The target is a bacterial DUF5615 domain-containing protein: MKLLANENFPLKSIVYLQNGGFDITSIGAEHSSIKDFEVMTIAINEERTILTFDRDYGELIFKHNYKPPKGVIYLRLEKYSADEPGRLIEELVSSNQYIFDGALTVLDERGIRQRKY

The starting minibinder is: MTAEELLAYLRRVFTDEEIEWALSTAREMVAEGDEDPRVYINNPDATPEDQAAVLELVAIVAEEEIRRRQ

Folding the sequences together gives this model.
Amino acid sequence: MKLLANENFPLKSIVYLQNGGFDITSIGAEHSSIKDFEVMTIAINEERTILTFDRDYGELIFKHNYKPPKGVIYLRLEKYSADEPGRLIEELVSSNQYIFDGALTVLDERGIRQRKY
Amino acid sequence: MTAEELLAYLRRVFTDEEIEWALSTAREMVAEGDEDPRVYINNPDATPEDQAAVLELVAIVAEEEIRRRQ
């Protein structure tokens, strides 16, 4: 599974996932609408699932029709250690219980929800 | 199973707070235009059958919410 994260994704989590054999690329993101377009373009071209902490991805998908084919995983966490997002992503993906393609998957401490697009 | 039967089953495994979170989340998702919301409760004691029961109840509540908005 190919993953795409931005600068807000903790480095310890990126390293954890890389050591677990995941193909993850991190983008050092500037905070702008142009950057969202670049993230989308890379996700489409490299067939990557987007990992994000940015709540605005729901609006990008459902109001602005930004629908990356490999899906988006939105981590809605209030507090976490630097490696915790990586461990949660590994657990989520390795469970083989979910199809991420064409879906917004929201992960928080209470559970997981998915919205197909 | 009926919604009442599912609730009775789920209360043996999940707290009322966990169940209410799942149902309120499903209703919010429908309000945002999702016709097939999927919600999973984070509970280490839950079996796959317990999660399937959550999804079944969520589907009933989602159908009710969709119908109410029409």

All structures and binding effects described here are computed predictions, not measurements.

The starting binder has no reliable placement on the target, so its Glu32 has no known partner. Is leucine in place of Glu32 better, worse or a tie? The prediction is a tie. The binder still finds no definite site, and the starting design remains the parent sequence.

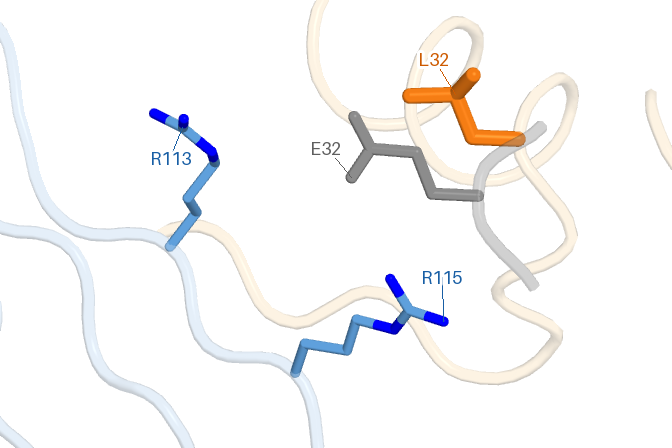
Leucine in place of Glu32, with the old side chain gray, the new one orange, and target Arg113 and Arg115 blue. The close-ups each come from a single predicted structure, whose polar contacts are dashed; the discussion ignores those that don't recur across predictions.

Binder Tyr40, on a strand, and Asn42, in the following loop, likewise have no known partners. Might glycine in place of Tyr40, with arginine in place of Asn42, be expected to bind more poorly? No; predicted binding is far better, and this becomes the parent sequence. Gly40 and Arg42 form backbone-to-backbone hydrogen bonds with target Ile112 and Arg110, respectively. Arg42 also rests against target Leu88 and forms a salt bridge with target Glu84. Removing the bulky ring may let the binder's strand pair with the target's, but neither mutation can be credited alone.

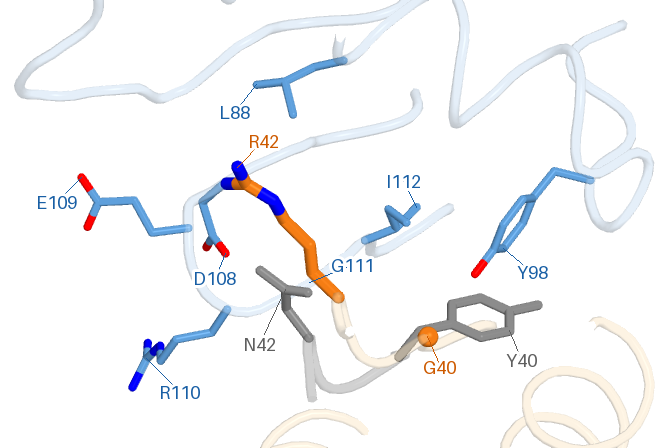
Glycine in place of Tyr40 and arginine in place of Asn42, with target Leu88, Tyr98 and Asp108 through Ile112.

On the same binder strand, Arg38 hydrogen-bonds to target Gln114, both between backbones and through a side chain. Is methionine in place of Arg38 worth pursuing? Not for predicted binding, which is about the same, so the parent stays. Only the backbone bond survives, suggesting that the other is dispensable.

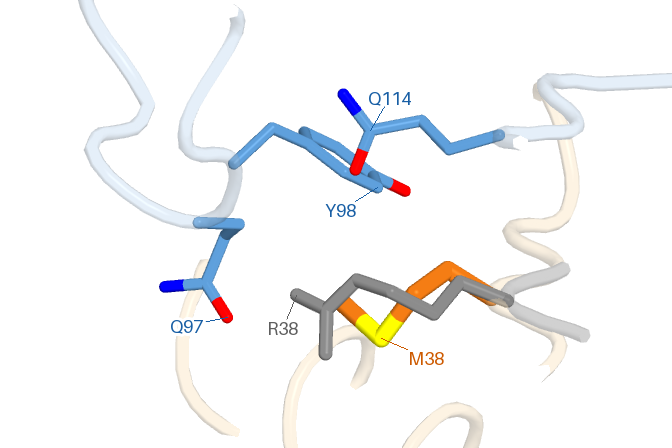
Methionine in place of Arg38, with target Gln97, Tyr98 and Gln114.

Met29, in the binder's second helix, lies against target Arg113, while Pro48, in its third, grazes target Gln97. Should histidine in place of Met29, with tyrosine in place of Pro48, be a worry? Yes, binding is predicted to worsen greatly, and both are dropped. His29 still meets Arg113, and Tyr48 touches target Ser95 and makes a backbone hydrogen bond with Gln97. Binder Leu55 also reaches Gln97, while Arg38 loses its side-chain bond to target Gln114. These contacts do not explain the loss or show which mutation causes it.

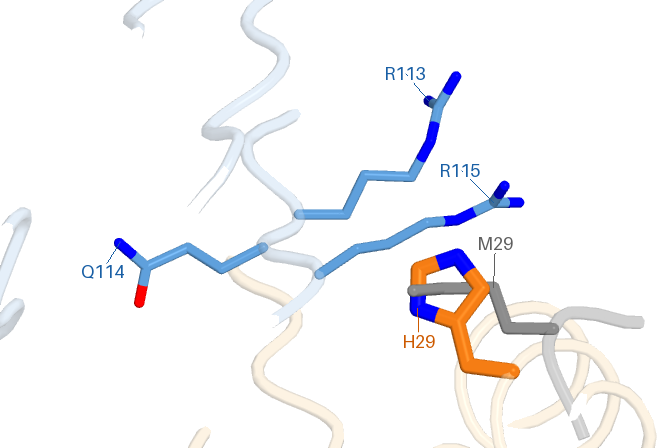
Histidine in place of Met29, with target Arg113, Gln114 and Arg115.

Ala52, in the binder's third helix, only brushes target Gln97. Would asparagine in place of Ala52 hurt? No, little effect is predicted, and the parent stays. The new amide hydrogen-bonds to Gln97, perhaps merely replacing bonds to water.

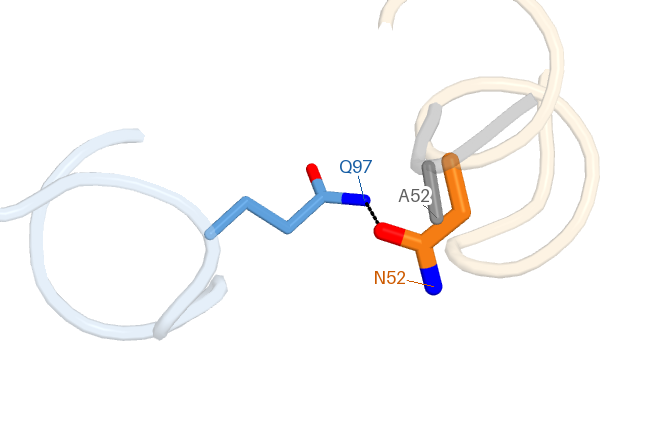
Asparagine in place of Ala52, with target Gln97.

Binder Gly40 pairs with the backbone of target Ile112. Is serine in place of Gly40 better, worse or a tie? It is a computed tie, so glycine remains. Serine keeps the pairing and both touches and hydrogen-bonds to target Tyr98. Binder Arg42 gains a salt bridge with target Glu91, while Arg38 loses its side-chain bond to target Gln114. A small side chain apparently fits without adding much.

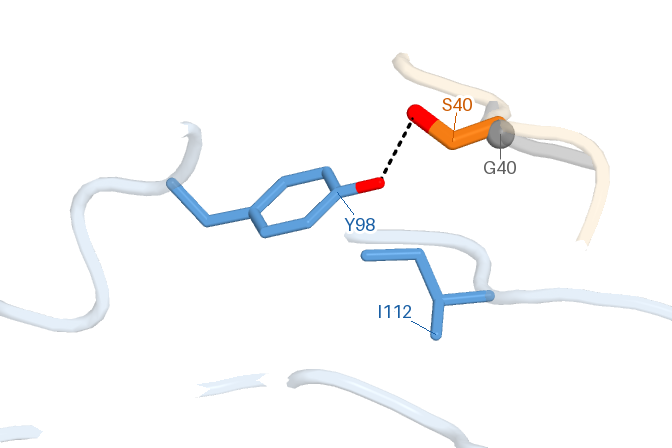
Serine in place of Gly40, with target Tyr98 and Ile112.

Might glutamate in place of Arg38, the binder's hydrogen-bonding partner for target Gln114, be expected to bind more poorly? Yes, poorer binding is expected, and arginine stays. Glu38 keeps only the backbone bond to Gln114 and forms a salt bridge with target Lys116, while binder Arg42 gains one with target Glu91. Methionine loses the same side-chain bond harmlessly, so the negative charge may be responsible, though the contacts do not show how.

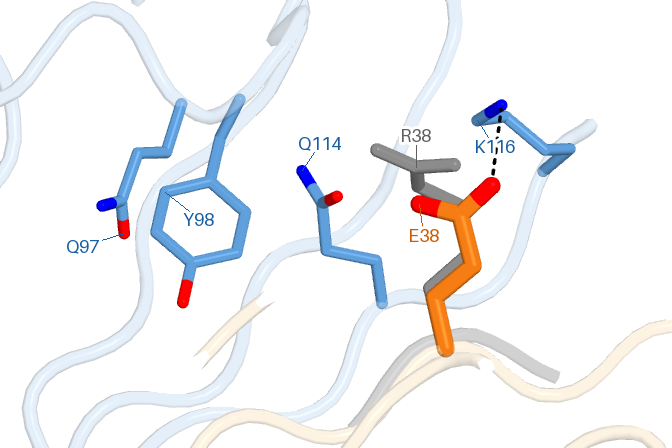
Glutamate in place of Arg38, with target Gln97, Tyr98, Gln114 and Lys116.

Is serine in place of Ala52, where the binder just reaches target Gln97, worth pursuing? Not for modelled binding, which hardly changes, so alanine stays. Like asparagine, serine hydrogen-bonds to Gln97, again suggesting that a polar contact here earns little.

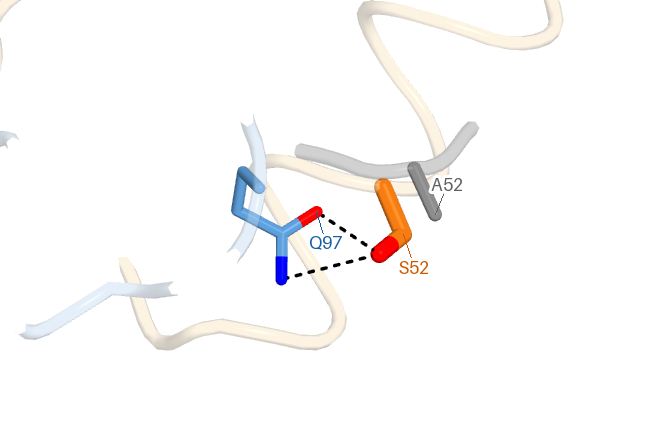
Serine in place of Ala52, with target Gln97.

Binder Arg42 engages target Glu84, Leu88 and the backbone of Arg110. Is there reason to fear serine in place of Arg42? No, predicted binding is much the same, and the parent stands. Serine keeps the backbone bond and lies against Arg110, but gives up Glu84 and Leu88. The arginine side chain therefore seems to offer little net benefit.

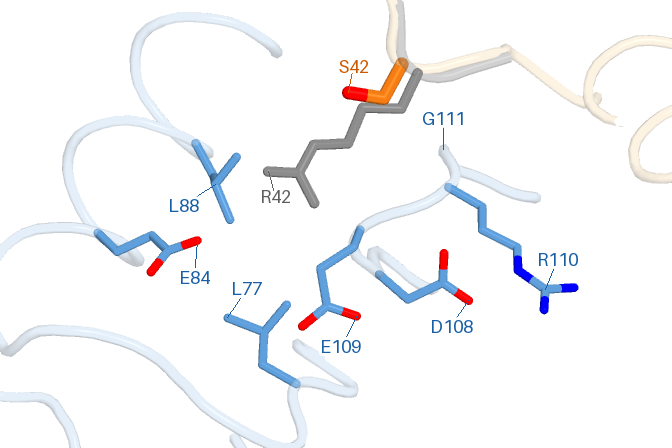
Serine in place of Arg42, with target residues including Glu84, Leu88 and Arg110.

Asp34, in a binder loop, lightly contacts target Gln114 and Arg115. Would glutamate in place of Asp34 hurt? Yes, it is predicted to hurt badly and is discarded. The binder can no longer be placed reliably. Since the charge is unchanged, the loop may depend on aspartate's shorter reach to hold its shape.

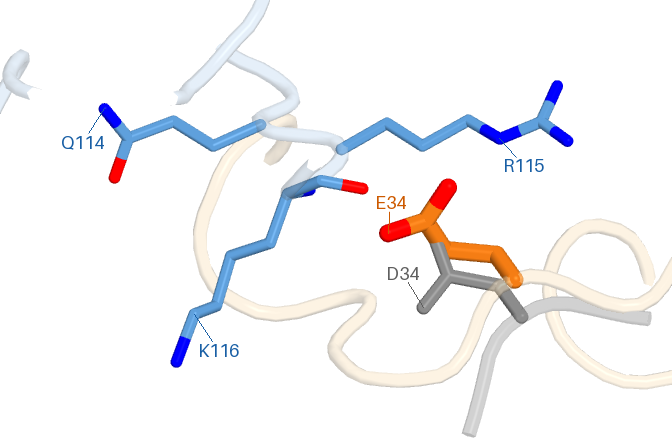
Glutamate in place of Asp34, overlaid on the parent's pose, with target Gln114, Arg115 and Lys116.

Binder Arg42 contacts target Glu84, Leu88 and Arg110, and Pro48 skims target Gln97. Is valine in place of Arg42, with alanine in place of Pro48, better, worse or a tie? Worse, by prediction, so neither is kept. Val42 retains the backbone bond and touches target Arg110 and Gly111, while Ala48 still skims Gln97. Serine also gives up Glu84 and Leu88, without penalty, so valine's branching or the loss of proline's rigidity is a likelier cause.

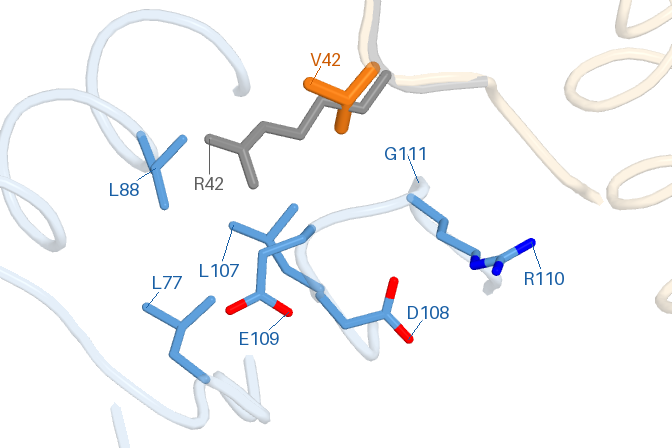
Valine in place of Arg42, with target residues including Leu88, Arg110 and Gly111.

Thr25, in the binder's second helix, sits against target Arg113. Might tyrosine in place of Thr25 be expected to weaken binding? Yes, weaker binding is expected, and threonine stays. Tyrosine keeps the contact and adds a hydrogen bond to Arg113. Binder Trp21 also reaches Arg113, and binder Leu55 meets target Gln97 and Tyr98. The added contacts leave the decline unexplained.

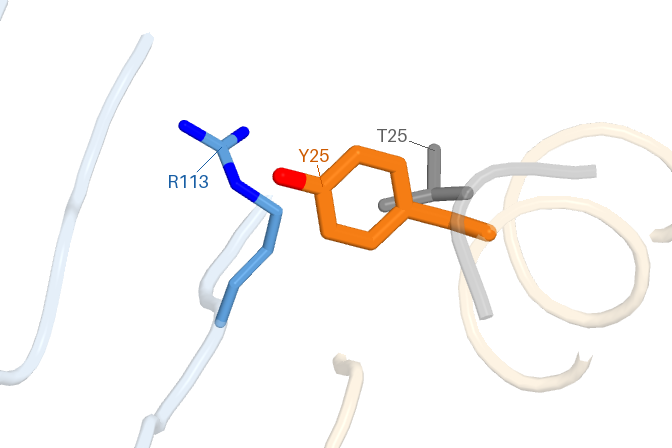
Tyrosine in place of Thr25, with target Arg113.

Binder Gly40 pairs with target Ile112, and Pro48 scarcely meets target Gln97. Is glutamate in place of Gly40, with valine in place of Pro48, worth pursuing? No, predicted binding is far worse, and the parent stays. Glu40 keeps the pairing, presses against target Tyr98 and Ile112, and hydrogen-bonds to Tyr98, while Val48 remains marginal. Binder Arg38 loses its side-chain bond to target Gln114, and Arg42 leaves target Leu88. Crowding a charge into the interface could be costly, but so could replacing the proline.

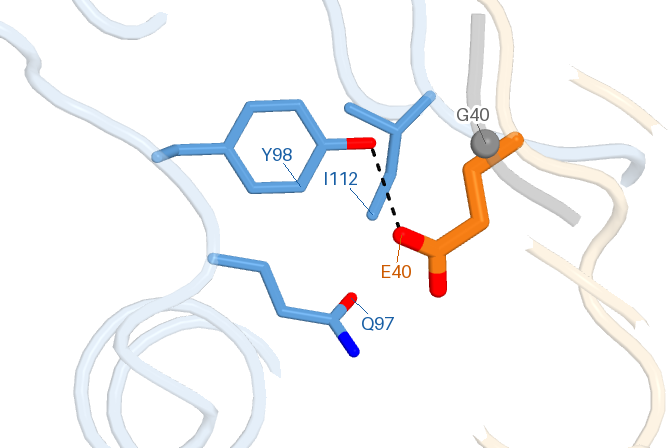
Glutamate in place of Gly40, with target Gln97, Tyr98 and Ile112.

Trp21, in the binder's second helix, rests on target Arg110 and Gly111. Should serine in place of Trp21 cause concern? Yes, binding is predicted to fall sharply, so tryptophan stays. No dependable pose remains, probably because serine cannot replace the broad ring covering the backbone around the target's glycine.

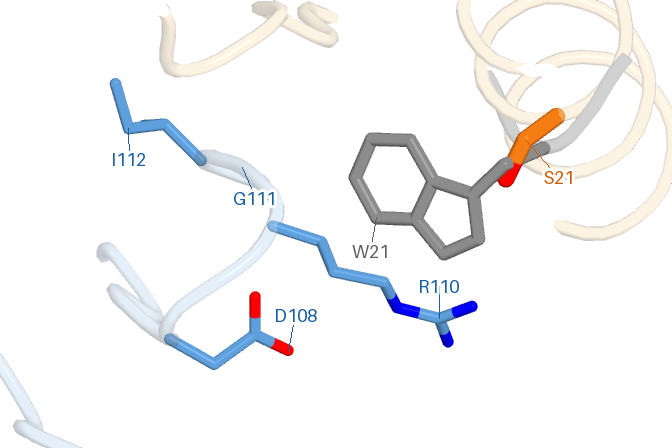
Serine in place of Trp21, with target Asp108, Arg110, Gly111 and Ile112.

Gln51, in the binder's third helix, leans on target Gln97. Would leucine in place of Gln51 hurt? No, it is predicted to help, and it joins the parent sequence. Leucine keeps the Gln97 contact, binder Leu55 now meets target Tyr98, and Arg42 gains a salt bridge with target Glu91. A nonpolar, helix-favoring side chain may seat this helix better against the target loop.

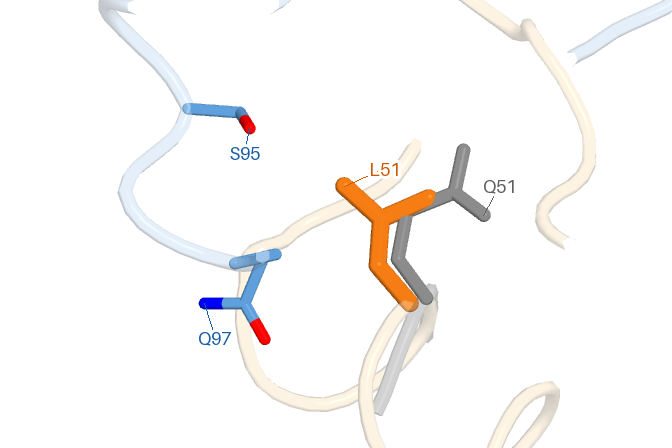
Leucine in place of Gln51, with target Ser95 and Gln97.

Binder Pro48 and Leu51 both touch target Gln97, the proline only faintly. Is leucine in place of Pro48, with alanine in place of Leu51, better, worse or a tie? The prediction is far worse, and both are dropped. The design has no trustworthy placement. Lost packing at position 51, altered helix geometry at position 48, or both could be responsible.

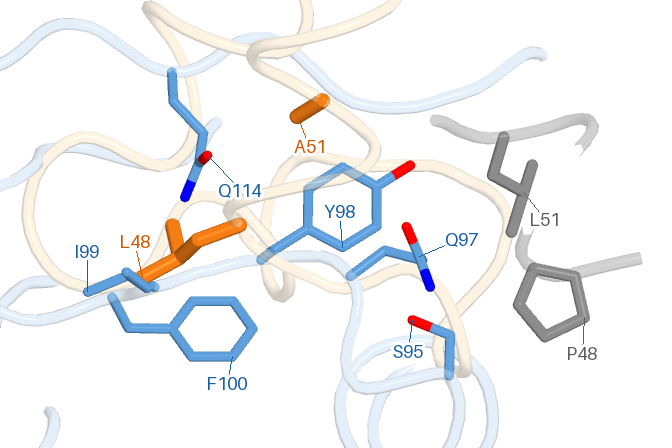
Leucine in place of Pro48 and alanine in place of Leu51, overlaid on the parent's pose, with target residues including Ser95, Gln97 and Tyr98.

In the current parent sequence, Glu32 of the second helix grazes target Arg115. Might phenylalanine in place of Glu32 be expected to bind more poorly? Yes, much poorer binding is expected, and glutamate stays. The pose becomes uncertain, perhaps through added bulk or a lost attraction to Arg115. Leucine's earlier tie cannot settle this, because that parent had no reliable pose to lose.

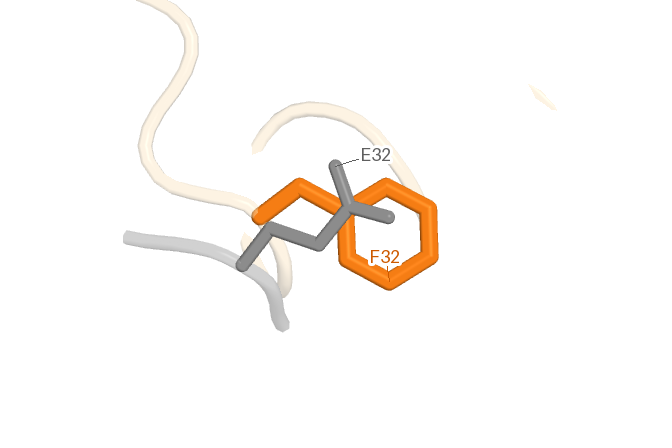
Phenylalanine in place of Glu32, overlaid on the parent's pose, with no target residue close enough to draw.

Binder Arg42 now touches target Leu88, Arg110 and Gly111, bonds to the Arg110 backbone and forms a salt bridge with target Glu91. Is methionine in place of Arg42 worth pursuing? Yes, it is predicted to bind better and is kept. Methionine trades the salt bridge for packing against Glu91, retains the other contacts and reaches target Leu92 and Leu107. Binder Asn43 adds a backbone hydrogen bond with Glu91. A long, flexible, nonpolar chain probably suits this leucine-rich patch better than a charged one, while serine and valine seem too short to reach it.

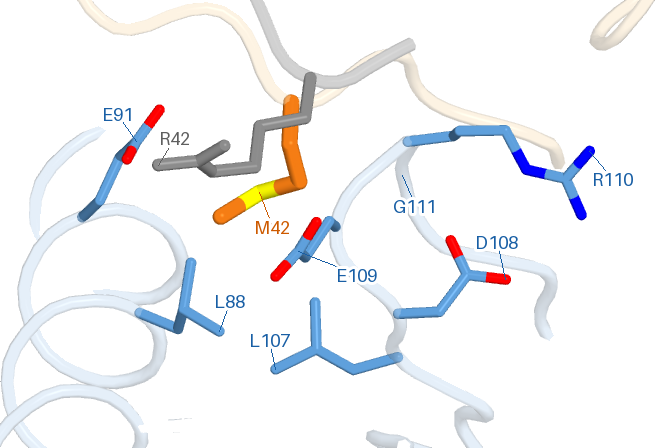
Methionine in place of Arg42, with target residues including Leu88, Glu91, Leu107 and Arg110.

The best design carries Gly40, Met42 and Leu51, and is predicted to bind far better than the start: MTAEELLAYLRRVFTDEEIEWALSTAREMVAEGDEDPRVGIMNPDATPEDLAAVLELVAIVAEEEIRRRQ

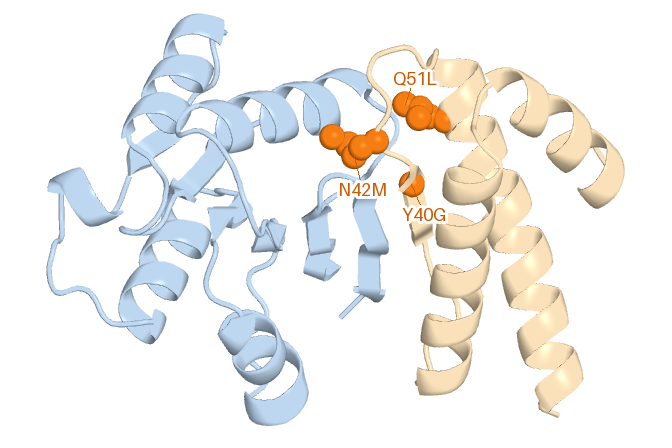
The final complex, with the target pale blue, the binder pale orange and side chains that differ from the start as orange spheres.

The predictions favor a binder whose backbone at positions 38, 40 and 42 pairs with target Gln114, Ile112 and Arg110. Position 38 accepts arginine or methionine, position 40 suits a small glycine or serine, and position 42 does best with methionine reaching the target's leucines. Binder Leu51 and Leu55 supply nonpolar packing against target Gln97 and Tyr98. The large ring of binder Trp21 covers target Arg110 and Gly111, binder Thr25 and Met29 lie against target Arg113, and binder Asp36 offers a negative charge to target Lys116.

The predictions disfavor serine at binder position 21, tyrosine at 25, phenylalanine at 32, and glutamate at 34 or 38. Pro48 is safest retained, since every design replacing it fares worse, though always alongside another mutation. Extra side-chain hydrogen bonds and salt bridges do not by themselves improve predicted binding, which appears to depend more on backbone pairing and well-fitted nonpolar side chains.